# Interface edits in a minibinder for a Moorella nucleotidyltransferase domain protein

Target sequence: MEPIDFMAMRRMVMAEDQLLASQRQAEAQARARAVAKWLKEKYGVDEVYLFGSLAWGGFNSHSDIDMLIRGFKDKEHYWQMQVQAENIAGPFELNLLCEEEAPESLRRKVAEKGVKLA

Starting binder sequence: GAQEMLDRAVAIVGNQVAYLYAYFRRVMEENGAGDPAVRAFARAEFLRAAEKSLRRIGKVFSEELSTPALKREFARRSRRIIDETLGRL

Co-folded model of the target and the binder:
């Protein structure tokens, strides 16, 4: 039996970790797209943006899905919207903001570097 | 300035708490107005969701609430809104 190359084995473990992180990130993006599609269909929102680490890099196992809505007008159903969006995003934690709930600094970052999902 | 951002962050929490109040008033009315178990459930869920709103807006405005004193004042004013609104349920 040939001796185990510990550096080769370490590289394989690192590559597997990178693959799992990429798969988790892709799943989070798919959940974000599902939330955006549902918001457009159910509430007719104008635009939905992704921001934060899922949009700009650095997404990890503890990261939220961060999303911003422009044009959510049905305030009577604000809480129902939030709860259902959280259900669609699960198992990821969702931070879903209406545009008026974001400070100007964040709105500017989203306009410059956000990913439009809908 | 800093005071304007504090006022705005607190107002956003207030709006979200008002939406939560309206929702849980409706839950109580639809599931047995005056039933102590329904009221206890609605109050517990309202408080949990309202506290989550406070934490979320505090995080979103973290840079604008640039000092510990501003962060404490945001939490104090937001908590007062939550507690007063809970008292109406």

The target is a polymerase beta nucleotidyltransferase domain-containing protein from Moorella, possibly a single domain of it. The site spans a helix bearing Tyr78, Trp79, Gln80 and Glu86, a strand bearing Asn95 and Leu97, and a stretch of helix and loop from Glu100 to Lys109.

The 89-residue binder meets this surface with two helices. The first lies mainly against target Tyr78, Trp79 and Glu101, while the second runs from target Glu86 across the strand to Pro103. All structures and changes in binding described here are computed predictions, with no measurement behind them. Each round edits the template, meaning the best design so far, and is ranked against it.

## Round 1: R8E and Y23F

The pair R8E and Y23F ranks worse than the starting template. Binder Arg8 hydrogen-bonds to the backbone of target Ala102, which Glu8 only grazes. Binder Phe23 keeps the tyrosine's packing against target Trp79 and Gln80 but lacks its hydroxyl. Either edit could be responsible, and neither is kept.

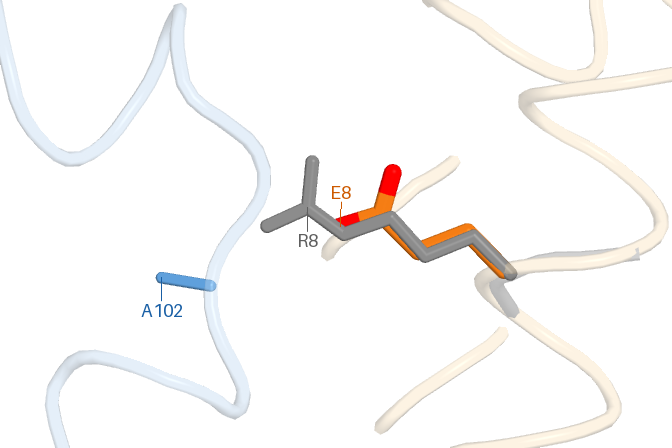
R8E near target Ala102, with the old binder laid onto the new pose, the old side chain gray, the new one orange and target residues blue. The close-ups each come from a single predicted structure, whose polar contacts are dashed; the text counts only contacts that most of the models share.

## Round 2: K59Y and E64S

With K59Y and E64S, the design ranks far worse. In the template, binder Lys59 forms a salt bridge with target Asp64, and binder Glu64 rests on target Pro103 while hydrogen-bonding to Ser105. The variant cannot be placed reliably on the target, so the loss of these polar links is only a plausible cause.

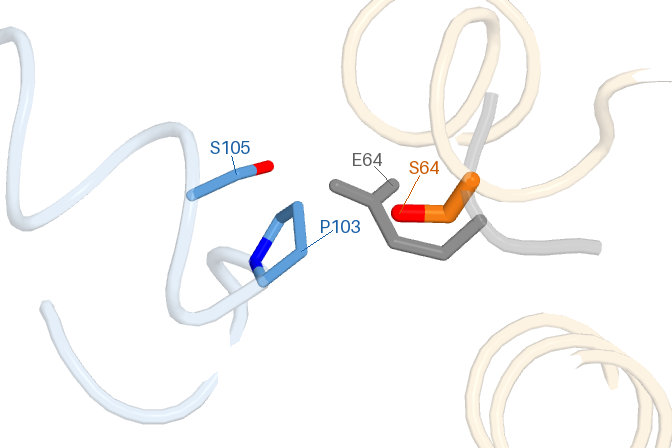
E64S beside target Pro103 and Ser105.

## Round 3: V60R and F61L

Combining V60R with F61L also ranks far worse. Binder Val60 and Phe61 originally cover target Pro103, with the valine reaching Leu97 as well. No dependable arrangement emerges for the variant. A charge on this nonpolar patch may be costly, as may removing the aromatic ring.

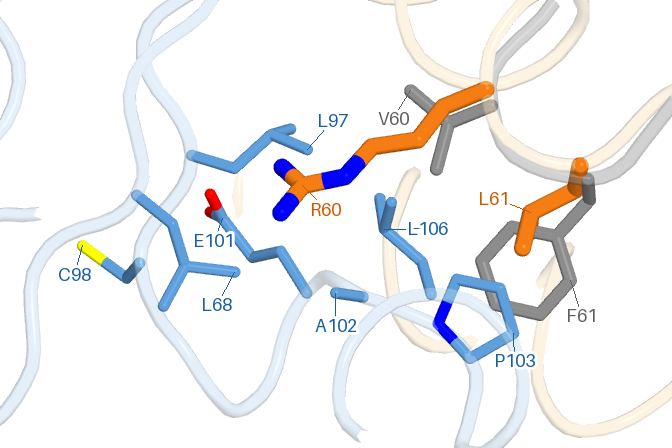
V60R and F61L laid onto the earlier pose, near target Leu97, Pro103 and Leu106.

## Round 4: R8D

On its own, R8D ranks about level with the template, which stays. Binder Asp8 makes no lasting target contact, giving up the hydrogen bond to Ala102. It also removes a positive charge from beside target Arg107, and the two effects may cancel.

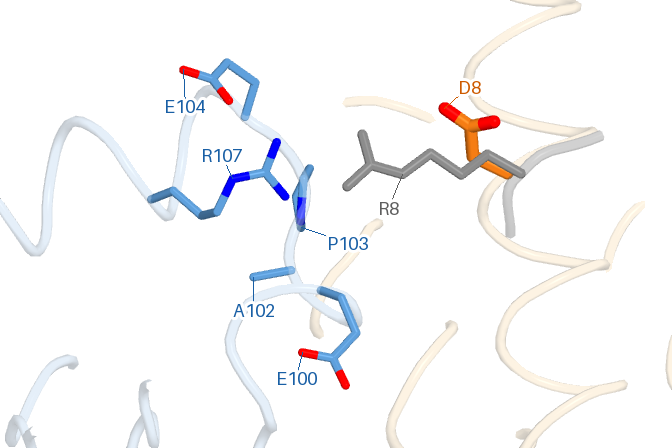
R8D with target Ala102, Glu104 and Arg107.

## Round 5: Y23I

The single edit Y23I ranks far worse. Binder Tyr23 lies against target Trp79 and Gln80, whereas the isoleucine variant has no trustworthy placement. A shorter, branched side chain probably cannot replace the broad ring at this surface.

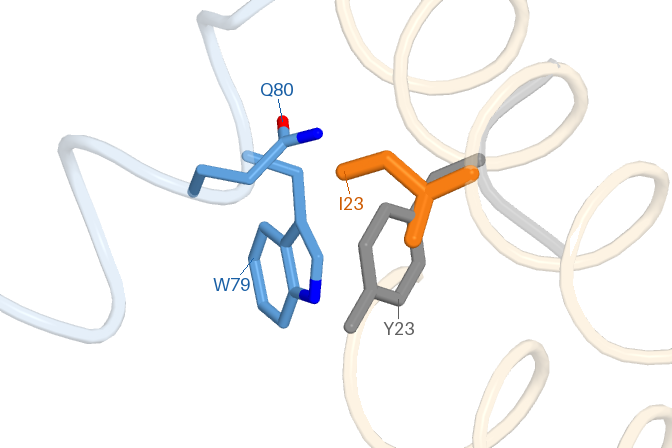
Y23I laid onto the earlier pose, beside target Trp79 and Gln80.

## Round 6: I12E and R26M

Together, I12E and R26M rank far worse. In the template, binder Ile12 leans on target Glu101, and binder Arg26 only brushes target Gln80. The variant's position is uncertain. Repulsion between the new glutamate and target Glu101 is a reasonable explanation, although the edits are not separated.

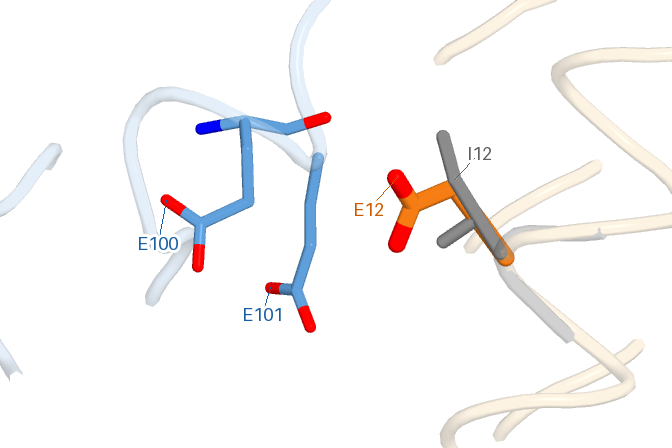
I12E laid onto the earlier pose, next to target Glu100 and Glu101.

## Round 7: Y19L and V60Y

The design carrying Y19L and V60Y ranks better and becomes the template. Binder Leu19 retains contact with target Tyr78 but lets go of Lys75. Binder Tyr60 keeps target Leu97, exchanges Pro103 for Phe51, Asn95 and Leu106, and hydrogen-bonds to Asp66.

Nearby, binder Lys59 gains a salt bridge to target Asp66, and binder Phe61 meets target Ala102. Wider coverage by the second helix could explain the gain, but so could the leucine on the first.

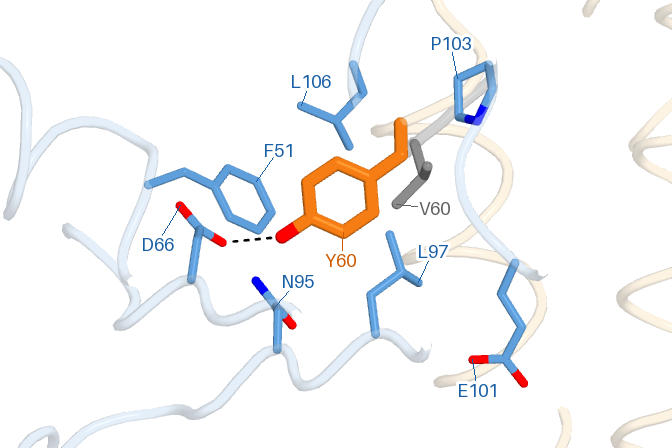
V60Y among target Phe51, Asp66, Asn95, Leu97 and Leu106.

## Round 8: Q16W and F61I

Against the new template, Q16W with F61I ranks far worse. Binder Gln16 hydrogen-bonds to target Tyr78 and Glu101 and, through its own backbone, to Trp79. Trp16 retains only packing against Glu101. Binder Ile61 scarcely reaches the target, where phenylalanine covered Ala102 and Pro103.

Binder Arg8 and Glu63 also lose their polar links. New contacts from binder Phe24 and Ala49 to target Trp79 apparently cannot offset losses on both helices.

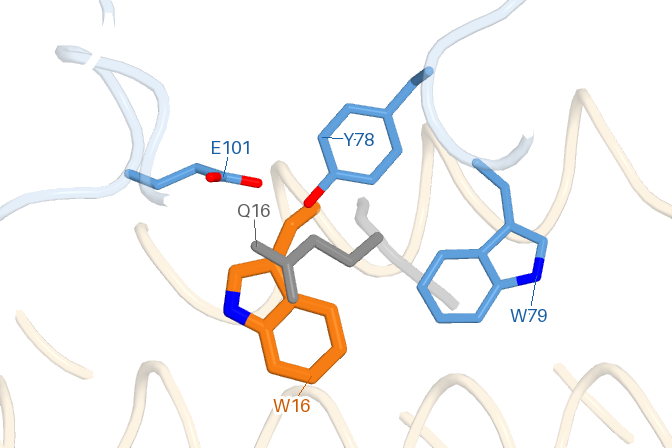
Q16W with target Tyr78, Trp79 and Glu101.

## Round 9: R8V

R8V ranks worse. Binder Val8 has no stable contact in place of the hydrogen bond to target Ala102, and binder Phe61 slips off that alanine too. Aspartate gave up the same bond without penalty on the earlier template, so its loss alone does not explain the result.

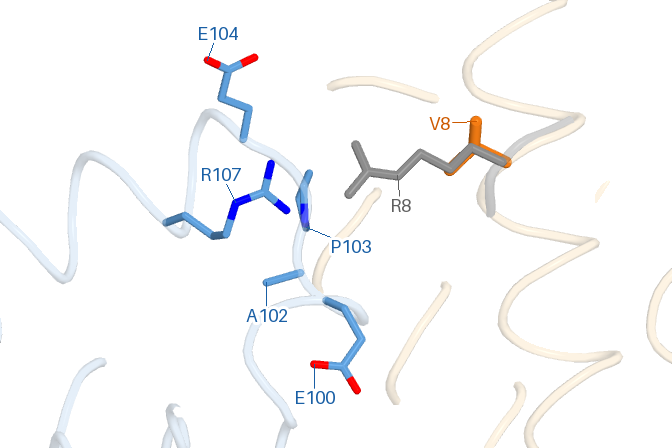
R8V near target Ala102, Pro103 and Arg107.

## Round 10: R8F and K52R

Pairing R8F with K52R gives a design that ranks worse. Binder Phe8 merely skims target Glu100 and Ala102, and binder Phe61 again leaves Ala102. Binder Arg52 preserves the lysine's salt bridges to target Glu86 and Glu93 and adds a hydrogen bond to the Leu94 backbone. The contacts point toward position 8 as the cause, without establishing it.

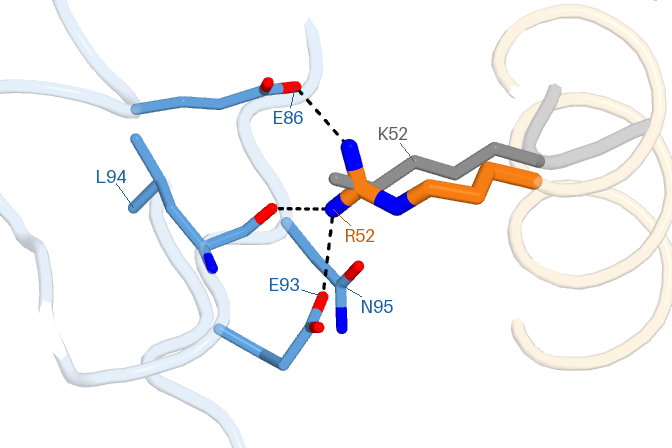
K52R with target Glu86, Glu93 and Leu94.

## Round 11: R56L and Y60V

R56L, made alongside the reversion Y60V, ranks better, and both edits enter the template. Binder Arg56 packed against target Asn95, while Leu56 covers both Asn95 and Leu97. The restored binder Val60 gives up target Asn95 and the Asp66 hydrogen bond but touches Phe51, Leu97, Pro103 and Leu106.

Binder Tyr23 gains target Val83 and binder Ala49 gains target Trp79, though binder Phe61 loses Ala102. Leucine and valine plausibly form a well-fitted nonpolar surface over the strand, making the tyrosine unnecessary. The template now differs from the start by Y19L and R56L.

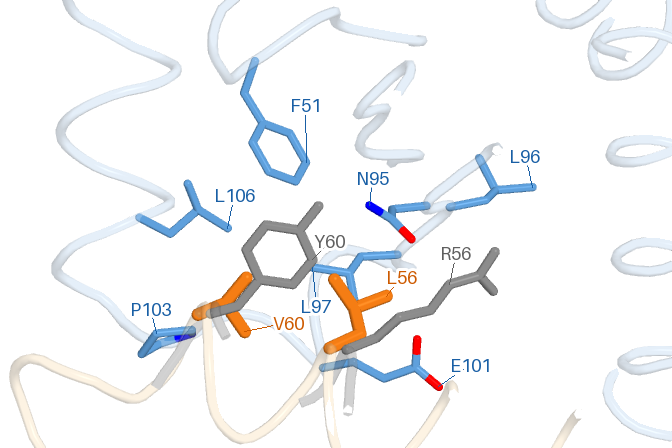
Y60V and R56L against target Phe51, Asn95, Leu97, Pro103 and Leu106.

## Round 12: Q16W

Tried alone, Q16W ranks worse. Binder Trp16 still hydrogen-bonds to target Tyr78 and Glu101 and packs against both, now adding Trp79. However, the hydrogen bond from its backbone to Trp79 disappears. The bulky ring may fit less comfortably than glutamine, though these similar contacts explain the decline only in part.

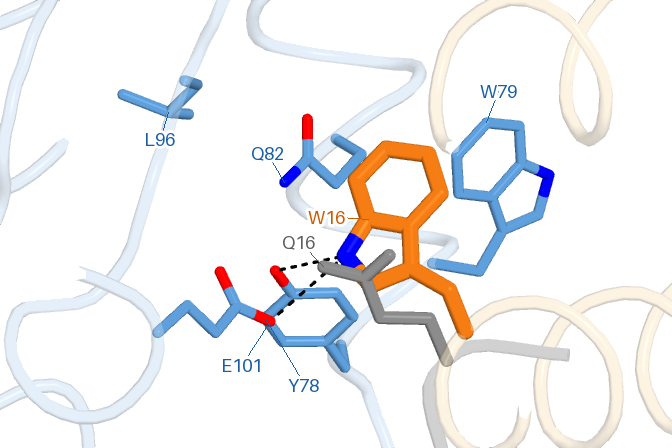
Q16W among target Tyr78, Trp79, Gln82, Leu96 and Glu101.

## Round 13: R8M and R26K

The ranking is essentially unchanged by R8M and R26K, and neither is adopted. Binder Met8 drops the hydrogen bond to target Ala102, binder Lys26 drops faint contacts with target Glu76 and Gln80, and binder Tyr23 loses target Val83. These contacts appear dispensable here.

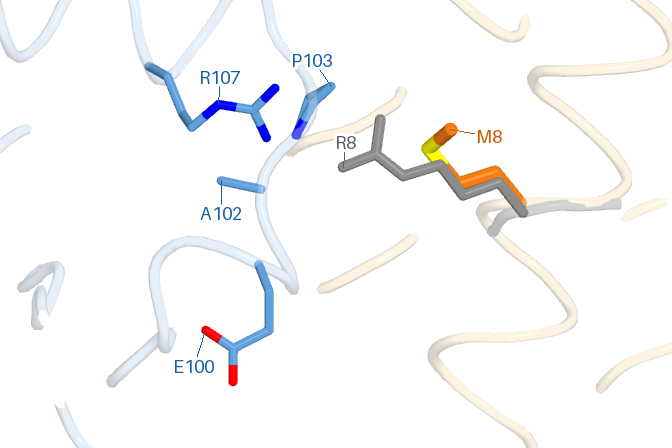
R8M near target Glu100, Ala102 and Arg107.

## Round 14: I12R

With I12R, the design ranks worse. Binder Arg12 still lies against target Glu101 and adds a hydrogen bond to the Glu100 backbone. Meanwhile, binder Arg8 loses its bond to target Ala102, and binder Gln16 stops packing against target Tyr78. The long, charged side chain may unsettle its neighbors along the helix.

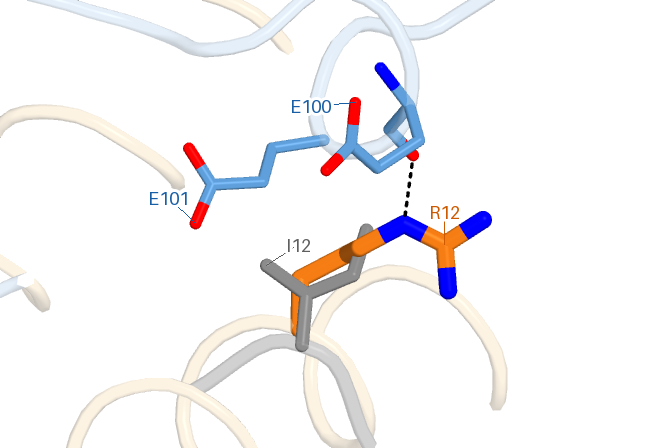
I12R beside target Glu100 and Glu101.

## Round 15: E63R

The charge reversal E63R ranks on a par with the template and is not retained. Binder Glu63 has only glancing contact with target Ser105 and Lys109 in this template, and Arg63 has none that persists. Binder Tyr23 again loses target Val83. The tolerance suggests that position 63 contributes little.

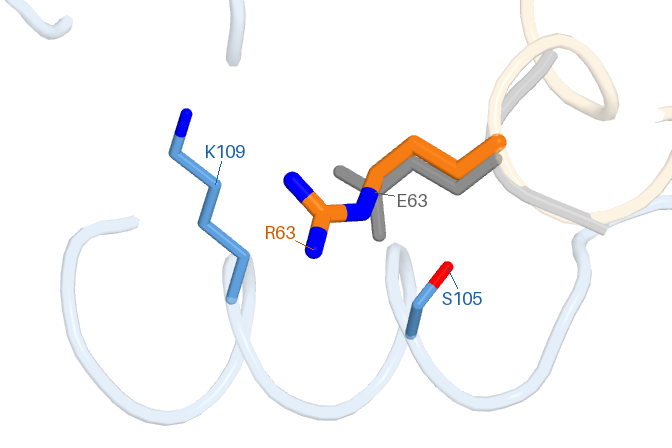
E63R with target Ser105 and Lys109.

## Round 16: R48N and K52T

The variant with R48N and K52T ranks worse. Binder Arg48 and Lys52 both form salt bridges to target Glu86, and the lysine also engages Glu93 and the Leu94 backbone. Neither short, neutral replacement holds a target contact, and binder Tyr23 leaves target Val83. This acidic patch probably favors long, positive side chains, though each position's share is unresolved.

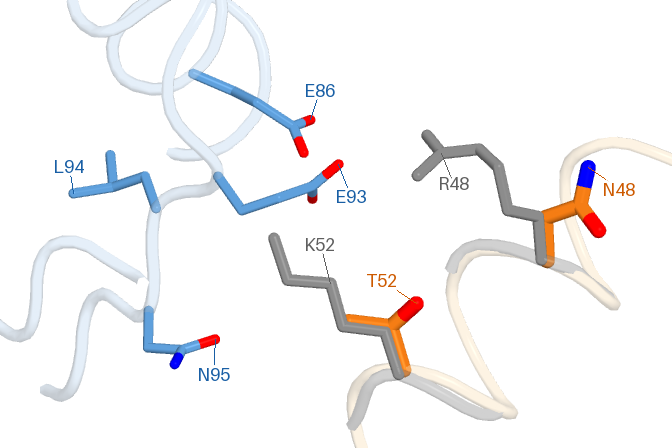
K52T and R48N near target Glu86, Glu93 and Leu94.

## Round 17: Q16R

Q16R ranks better and is carried forward. Binder Arg16 keeps the hydrogen bonds to target Tyr78 and Trp79, and forms a salt bridge with Glu101 where glutamine offered a neutral hydrogen bond. It also reaches the backbone of target Leu96 and packs against Trp79 as well as Tyr78. Arginine seems to suit both parts of this site, with a flexible stem for the rings and a charged tip for the acid.

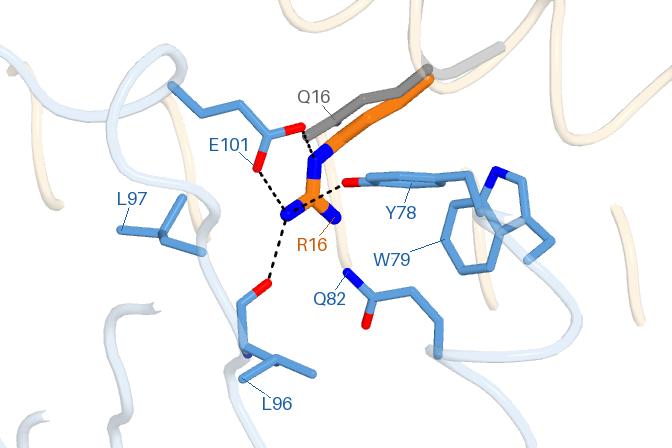
Q16R among target Tyr78, Trp79, Leu96 and Glu101.

## Round 18: R16M and Y23R

R16M combined with Y23R ranks far worse. Binder Met16 keeps its backbone bond to target Trp79 and touches Glu101, but loses the salt bridge and the bonds to Tyr78 and Leu96. Binder Arg23 retains target Trp79 without Gln80 or Val83, and binder Val60 loses target Phe51. Both edits thin the interface, so both may contribute.

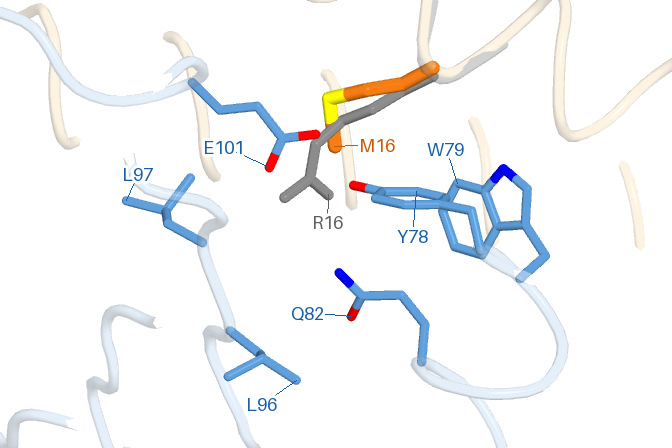
R16M with target Tyr78, Trp79, Leu96 and Glu101.

## Round 19: R16Y and L19N

With R16Y and L19N, the design ranks far worse. Binder Tyr16 packs against and hydrogen-bonds to target Trp79 and Glu101, but lacks the salt bridge and the links to Tyr78 and Leu96. Binder Asn19 leaves target Tyr78 and only grazes Lys75 and Trp79, while binder Leu56 loses target Leu97. Uncovering Tyr78 and removing the charge pair are both plausible causes.

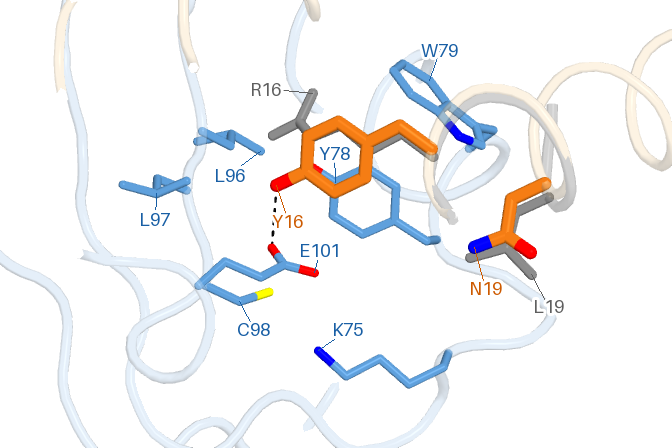
R16Y and L19N near target Lys75, Tyr78, Trp79 and Glu101.

## The design with Y19L, R56L and Q16R

The best design is the template from round 17. It carries Y19L, R56L and Q16R, ranks far better than the start, and has a confidently predicted interface.

Final binder sequence: GAQEMLDRAVAIVGNRVALLYAYFRRVMEENGAGDPAVRAFARAEFLRAAEKSLRLIGKVFSEELSTPALKREFARRSRRIIDETLGRL

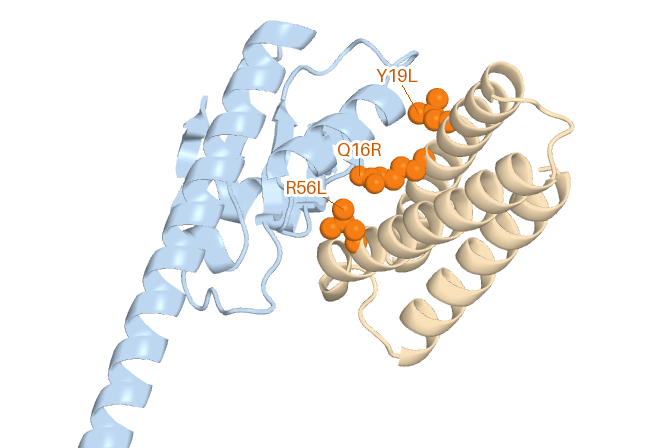
The whole final complex, with the target pale blue, the binder pale orange and side chains that differ from the start as orange spheres.

On the binder's first helix, the predictions favor arginine at position 16, where it packs against target Tyr78 and Trp79 and pairs with Glu101. Around it, the best design places isoleucine at 12, leucines at 19 and 20, and tyrosine at 23, whose ring covers target Trp79 and Gln80.

On the second helix, they favor positive side chains at 48 and 52, facing target Glu86 and Glu93, followed by nonpolar Leu56, Val60 and Phe61 over target Leu97 and Pro103. Binder Lys59 and Glu64 add polar links alongside. Support for these preferences comes from paired edits, so individual roles are less certain.

Binder positions 26 and 63 appear tolerant, while position 8 responds unevenly. The predictions argue against tryptophan at 16, isoleucine at 23 and a charge at 12. With less certainty, they also disfavor a charge at 60, replacing the ring at 61, and neutralizing the pair that faces the target's acidic patch.